# A minibinder for a DUF4440 domain-containing protein

The surface covered by the binder, on a DUF4440 domain-containing protein from Burkholderiaceae, spanned several strands, a helix and neighboring loops, with polar groups bordering a hydrophobic patch. The starting design, a 79-residue helical minibinder, met it mainly through its second helix. All structures and binding outcomes here were computed, not measured.

Target sequence: MNEADVQQEVIRLEQARCRALIEADIGSLEKLVSDDVVHVHANGKTDDKAAYLSMVEKQIRFLEASRQELDVRVYGDAAIATGRLDQVIELKQTAQRINMHVMTTQVWVKRDAIWQQVSQSQCQIGGFDLDTQLVGNPRH

Starting binder sequence: SEHERNYRELARELERVADRAEREADGADNGPVYILGQAYANHFRREARATRDLSPEEQRRRLRALIDELEALLRRVLQ

Substitutions were always made in the binder, each round building on the best design so far.

## Round 1

Between the starting design and the Pro32→Asn + Tyr34→Ser + Asn42→Val variant, the better predicted binder was the starting design. In the second helix, Pro32 had rested against target Met55, Gln59 and Ile60, and Tyr34 against target His41, Ala42, Asn43 and Phe128. Asn42 had hydrogen-bonded to the target's Phe128 backbone. The variant could not be placed reliably, and no single substitution could be blamed.

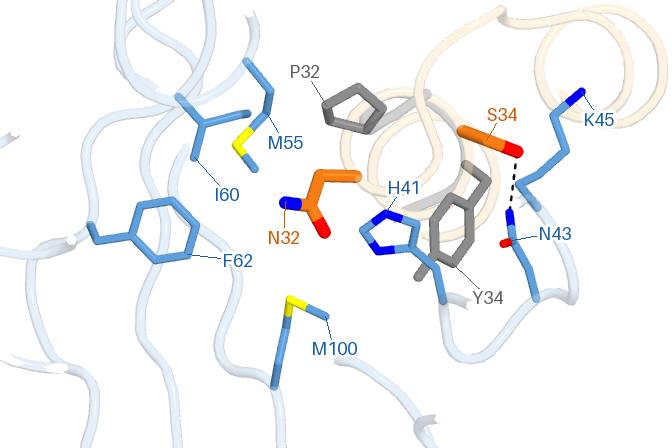
Pro32→Asn and Tyr34→Ser near target His41, Asn43, Met55 and Ile60, with old side chains gray, new ones orange and target residues blue. Only one of the repeated predictions is pictured each time, with dashes for its possible hydrogen bonds; the discussion ignores those that don't recur across predictions.

## Round 2

Gln38→Lys was predicted to be detrimental to binding. Gln38, midway along the second helix, had hydrogen-bonded to target Gln124 and leaned on target Phe128. Lysine gave no dependable complex, perhaps because its longer, positive side chain cannot accept a hydrogen bond.

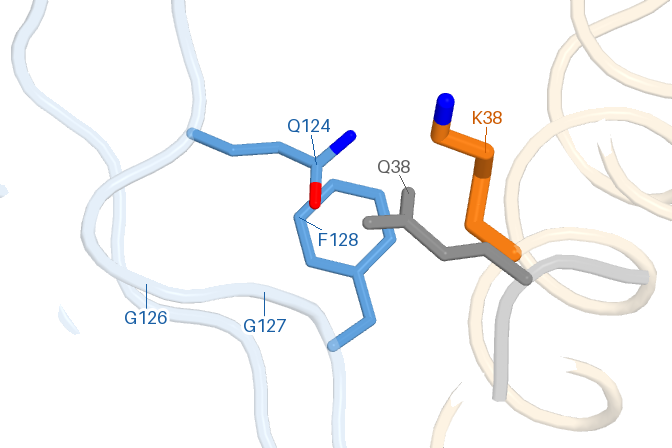
Gln38→Lys beside target Gln124 and Phe128.

## Round 3

For Leu36→Ile, the computed binding verdict was neutral. Isoleucine kept this second-helix position against target Leu91, Gln96 and Ile98 and added Thr94, while the binder's Pro32 and Tyr34 lost some packing. A branched hydrophobic side chain of the same size apparently served equally well, and leucine stayed.

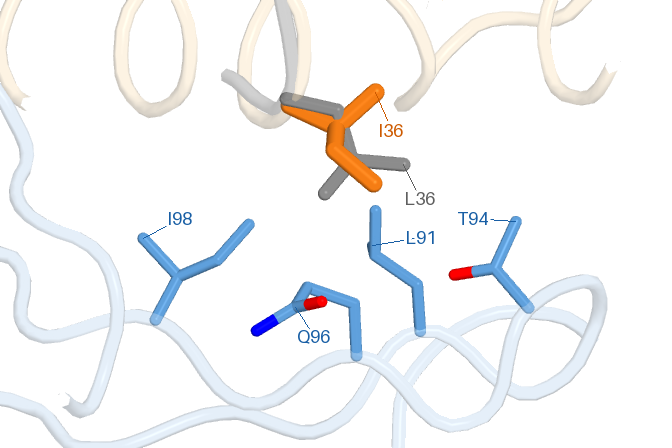
Leu36→Ile among target Leu91, Thr94, Gln96 and Ile98.

## Round 4

With Ala39→His, the predicted binding outlook was negative. Ala39, in the second helix, had nestled against target Ile98, Phe128, Asp129 and Leu130. The variant's position was uncertain, suggesting too little room for a polar ring where a methyl group had fitted.

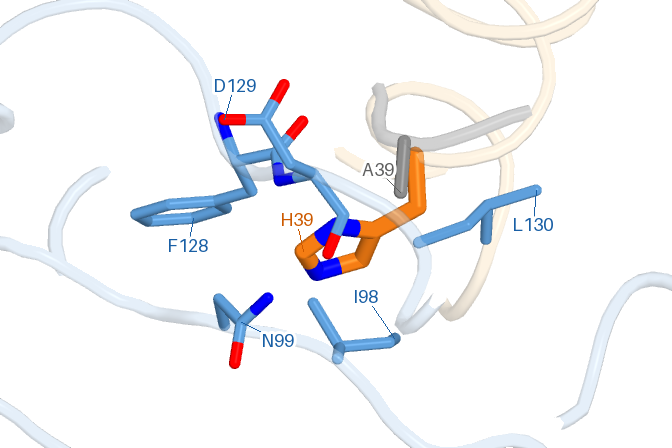
Ala39→His, laid onto the earlier design's pose, near target Ile98, Phe128, Asp129 and Leu130.

## Round 5

Tyr40→Met + Arg76→Lys + Val77→Gly gave a loss in predicted binding relative to the best design so far. Tyr40 had lain against target Gln96 and Leu130, while Arg76 and Val77, late in the third helix, only grazed the target loop around Gln93. No reliable complex emerged. Losing the aromatic ring or loosening the helix with glycine could each have contributed.

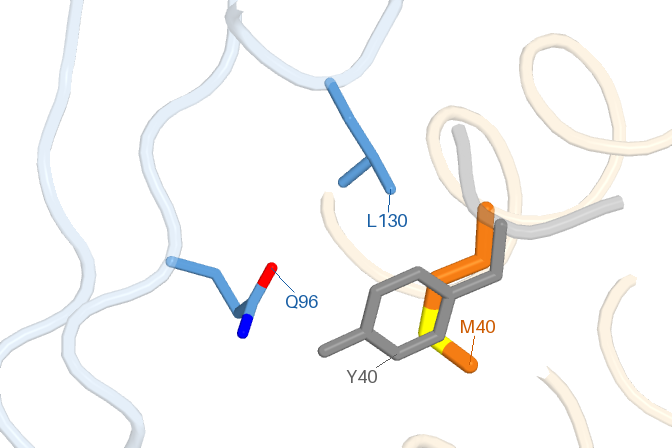
Tyr40→Met beside target Gln96 and Leu130.

## Round 6

In the Pro32→Ala variant, modelled binding was weaker than in the best design so far. Proline's packing against target Met55, Gln59 and Ile60 gave way to an uncertain placement. Its ring probably both filled that spot and steadied the first turn of the helix, which would also fit the loss in round 1.

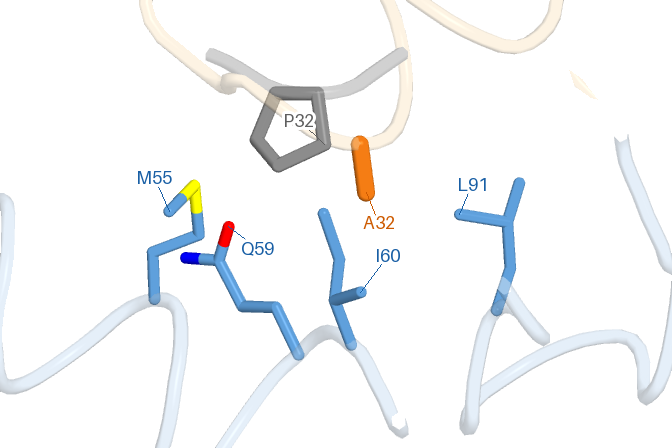
Pro32→Ala near target Met55, Gln59, Ile60 and Leu91.

## Round 7

Of the Tyr34→Glu + Asn42→Arg + Arg62→Gly variant and the best design so far, the latter was the better predicted binder. Charged side chains replaced the ring beside target His41 and the amide bonded to the target's Phe128 backbone. Arg62, in the third helix, had no lasting target contact. The variant found no convincing placement, and the three effects could not be separated.

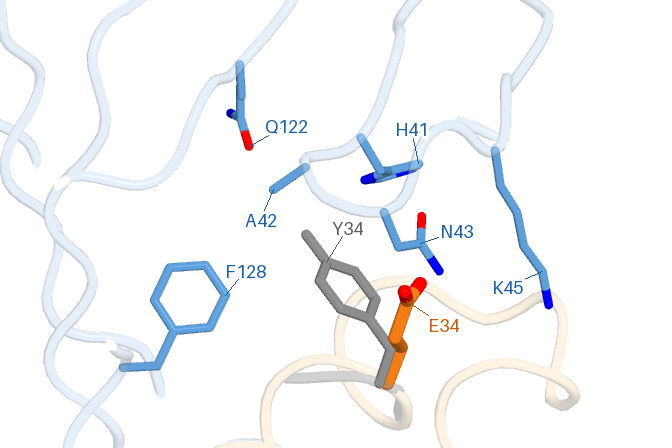
Tyr34→Glu, laid onto the earlier design's pose, near target His41, Ala42, Asn43 and Phe128.

## Round 8

Glu22→Gln + Arg64→Gln + Leu73→Ser was predicted to be highly beneficial for binding, and became the best design so far. None of the original residues had touched the target consistently. Now Ser73, in the third helix, hydrogen-bonded to target Gln96, Gln22 in the first helix brushed target Asn43, and Gln64 made no steady contact.

Elsewhere, the binder's Tyr40 and Tyr34 gained hydrogen bonds to target Gln96 and Gln124, respectively, while its Asp26 and Asn30 lost theirs to target Asn43 and Gln59. Better polar pairing may have helped, but the credit belonged to the set.

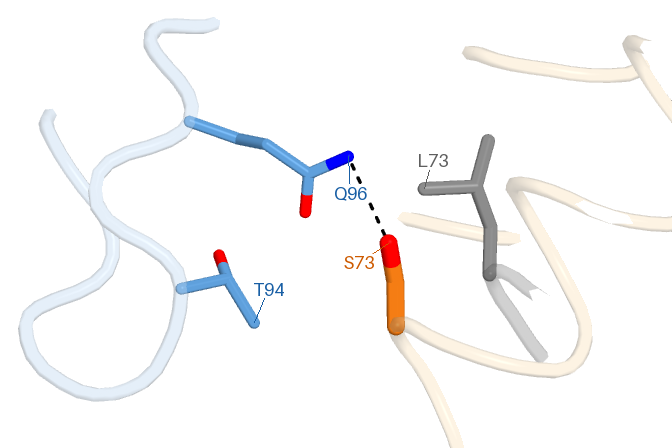
Leu73→Ser beside target Thr94 and Gln96.

## Round 9

For Asp29→Gln, the computed binding verdict was strongly unfavorable. Asp29, at the start of the second helix, had sat near the like-charged target Asp47. Removing that repulsion might have seemed helpful, yet the variant had no dependable placement. The contacts did not explain this, though aspartate often stabilizes the beginning of a helix.

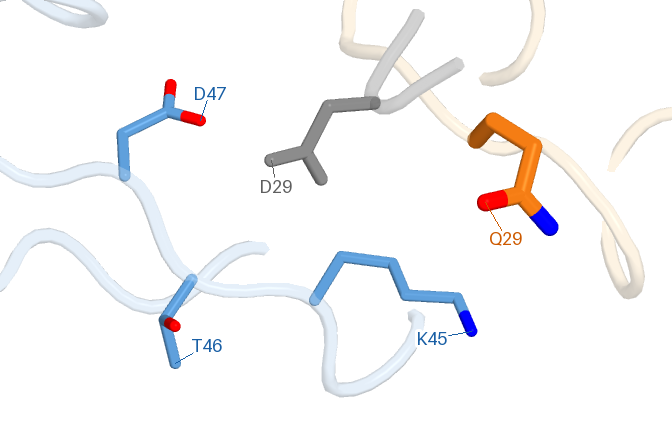
Asp29→Gln near target Lys45, Thr46 and Asp47.

## Round 10

With Arg20→Glu, the predicted binding outlook was positive, and the substitution was carried forward. Neither side chain at this first-helix position touched the target steadily. The charge reversal may have acted at a distance or within the binder, but no contact accounted for the gain.

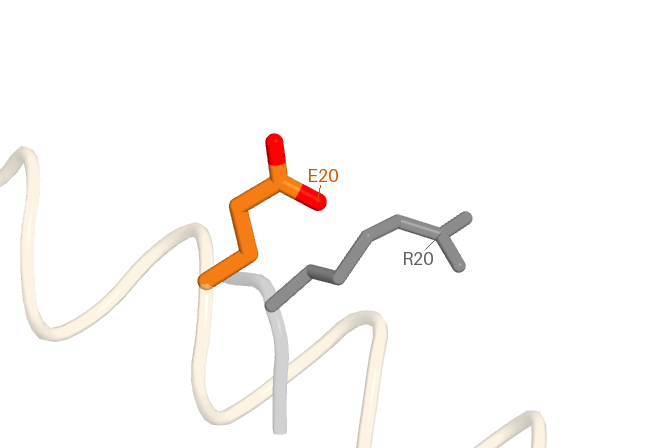
Arg20→Glu, with no target residue close enough to be drawn.

## Round 11

Leu36→Met produced a large loss in predicted binding. Leucine had packed against target Leu91, whereas the methionine variant could not be positioned with confidence. Since isoleucine had been tolerated in the starting design, the site seemed to prefer a compact, branched side chain to a long, flexible one.

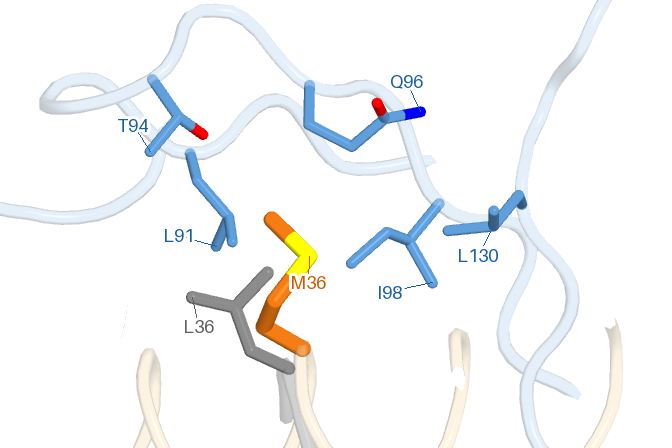
Leu36→Met near target Leu91, Thr94, Gln96 and Ile98.

## Round 12

In the Gln38→Glu variant, modelled binding was far stronger, making it the best design so far. Glutamate kept the hydrogen bond to target Gln124 and the contact with Phe128, and also packed against Gln124. Together with the lysine result, this suggested a preference for a hydrogen-bond acceptor of glutamine's length, ideally negatively charged.

The binder's Gln22 also gained hydrogen bonds with target Asn43 and Lys45, and its Ala28 reached target Ser54. Its Ala39 and His43 left target Leu130, and its Arg76 lost a backbone hydrogen bond with target Gln93.

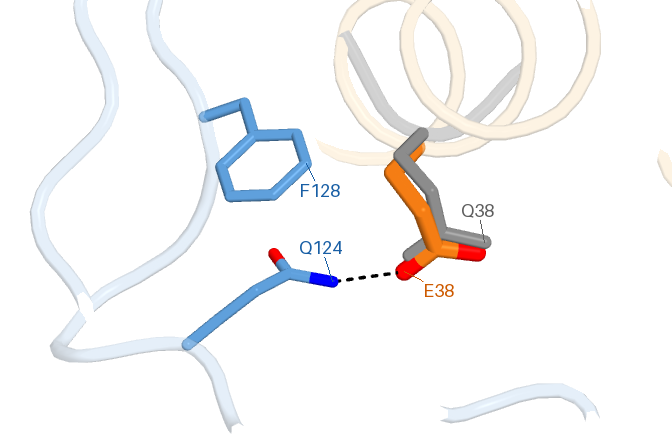
Gln38→Glu beside target Gln124 and Phe128.

## Round 13

Between the best design so far and the Gln22→Pro + Tyr34→Met + Ser73→Pro variant, the former was by far the better predicted binder. The substitutions removed the side chains hydrogen-bonded to target Asn43, Gln124 and Gln96, respectively, and put prolines into two helices. No trustworthy complex resulted, and lost bonds or distorted helices could each have been responsible.

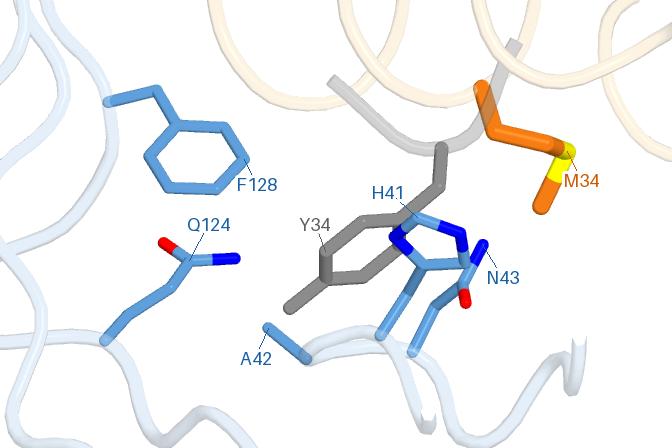
Tyr34→Met near target His41, Asn43, Gln124 and Phe128.

## Round 14

Arg46→Met was predicted to be severely detrimental to binding. Arg46, late in the second helix, had formed a salt bridge with target Asp129, whereas uncharged methionine made no lasting contact. The binder regained packing on target Leu130 but lost some on Ser54 and Met55. The charge pair had probably anchored this end of the helix.

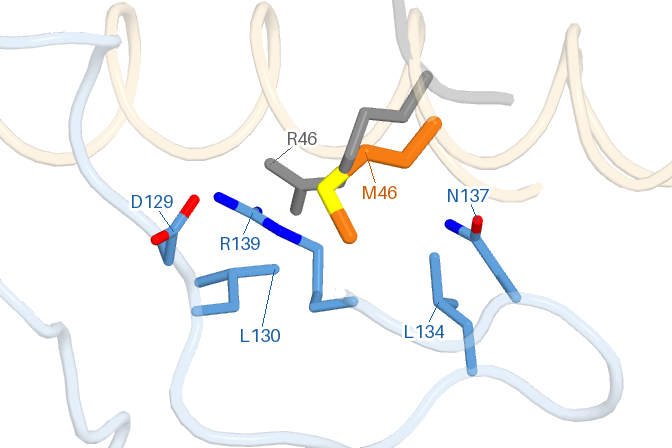
Arg46→Met near target Asp129 and Leu130.

## Round 15

For Arg23→His, the computed binding verdict was neutral, and arginine was retained. Neither residue at this first-helix position engaged the target consistently. The binder's Ala39 regained contact with target Leu130 without apparent benefit.

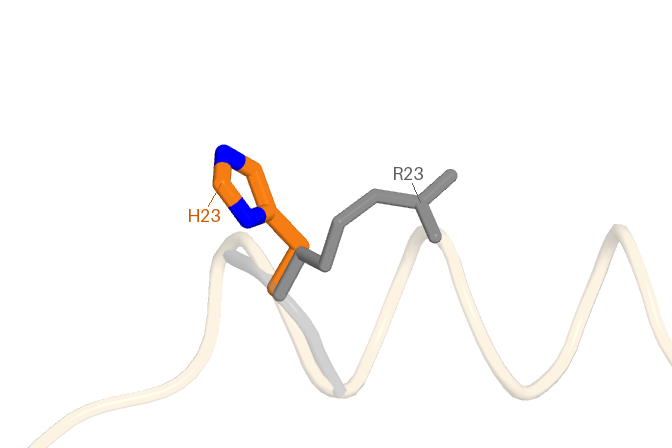
Arg23→His, with no target residue near enough to be shown.

## Round 16

With Gln22→Pro, the predicted binding outlook was strongly negative. Gln22 had hydrogen-bonded to target Asn43 and held target Lys45 through packing and a backbone hydrogen bond. Proline kept none of this, and the binder's Asn30 also lost its bond to target Asp47. Lost polar contacts and a disturbed first helix were both plausible causes, so this substitution alone might have accounted for round 13.

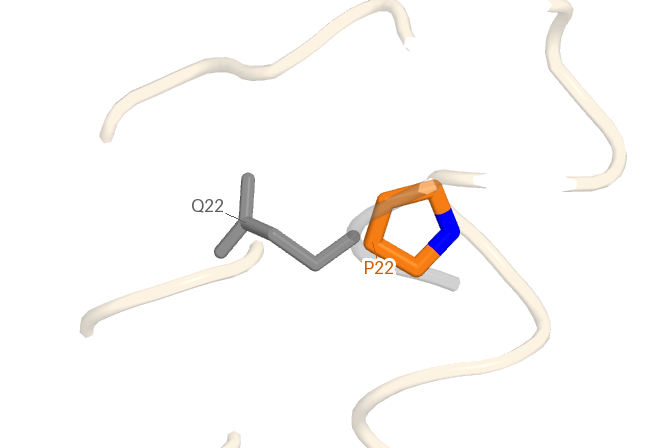
Gln22→Pro, with the old binder laid onto the new pose and no target residue close enough to be drawn.

## Round 17

Pro32→Ser + Ile35→Val + Arg76→Tyr brought a large loss in predicted binding. Pro32 had rested on the target helix at Met55, and Arg76 on target Thr94. Ile35 had filled the hydrophobic patch of target Ile89, Ile98, Met100 and Phe128, which the shorter valine might cover less well. The variant's placement was unreliable. The loss matched the earlier Pro32 replacements, but the individual effects remained unknown.

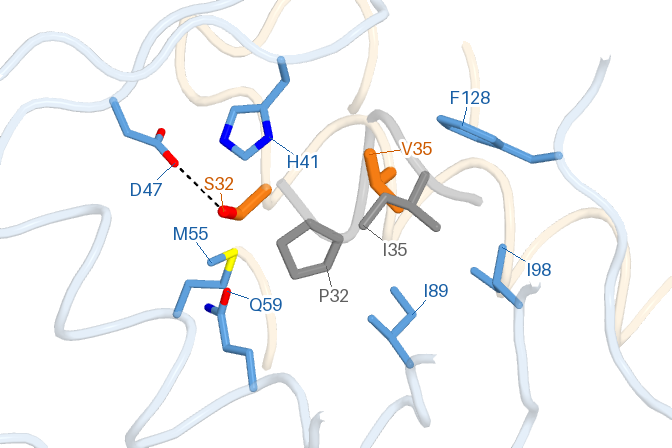
Ile35→Val and Pro32→Ser near target Met55, Gln59, Ile89, Ile98 and Phe128.

## What this target wants from a binder

The best design overall came from round 12 and carried Arg20→Glu + Glu22→Gln + Gln38→Glu + Arg64→Gln + Leu73→Ser. Its interface was modelled with confidence, and its predicted binding was far better than the starting design's.

Final binder sequence: SEHERNYRELARELERVADEAQREADGADNGPVYILGEAYANHFRREARATRDLSPEEQRRRLQALIDELEASLRRVLQ

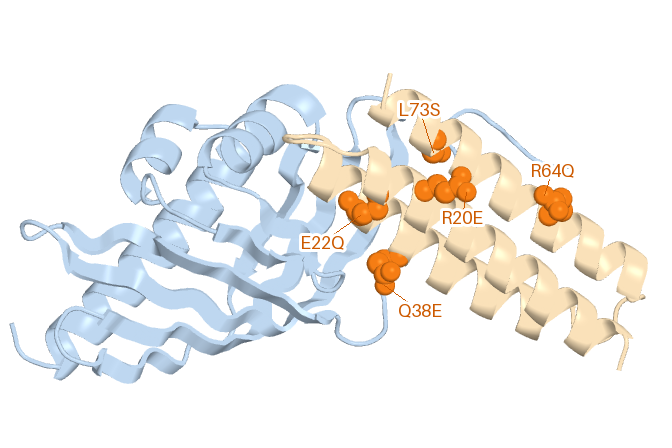
The whole final complex, with the target pale blue, the binder pale orange and side chains that differ from the start as orange spheres.

The predictions favored a second helix with snug nonpolar packing: Pro32 against target Met55 and Ile60, a branched side chain at binder position 36 against target Leu91, and a small one at 39 against target Ile98. The binder's Ile35 covered the hydrophobic patch, flanked by its Tyr34 and Tyr40, although none of these was changed alone.

Around that core, the predictions favored Glu38 facing target Gln124, Arg46 paired with target Asp129, and Gln22 beside target Asn43 and Lys45. Asp29, which ended up hydrogen-bonded to target Gln59, and Glu20 were also preferred, for less clear reasons. Asn42 against the target's Phe128 backbone and Ser73 against target Gln96 added polar contacts whose separate worth was untested.

The predictions argued against replacing the binder's Pro32, neutralizing its Asp29 or Arg46, and placing proline at 22, methionine at 36, lysine at 38 or a bulky ring at 39.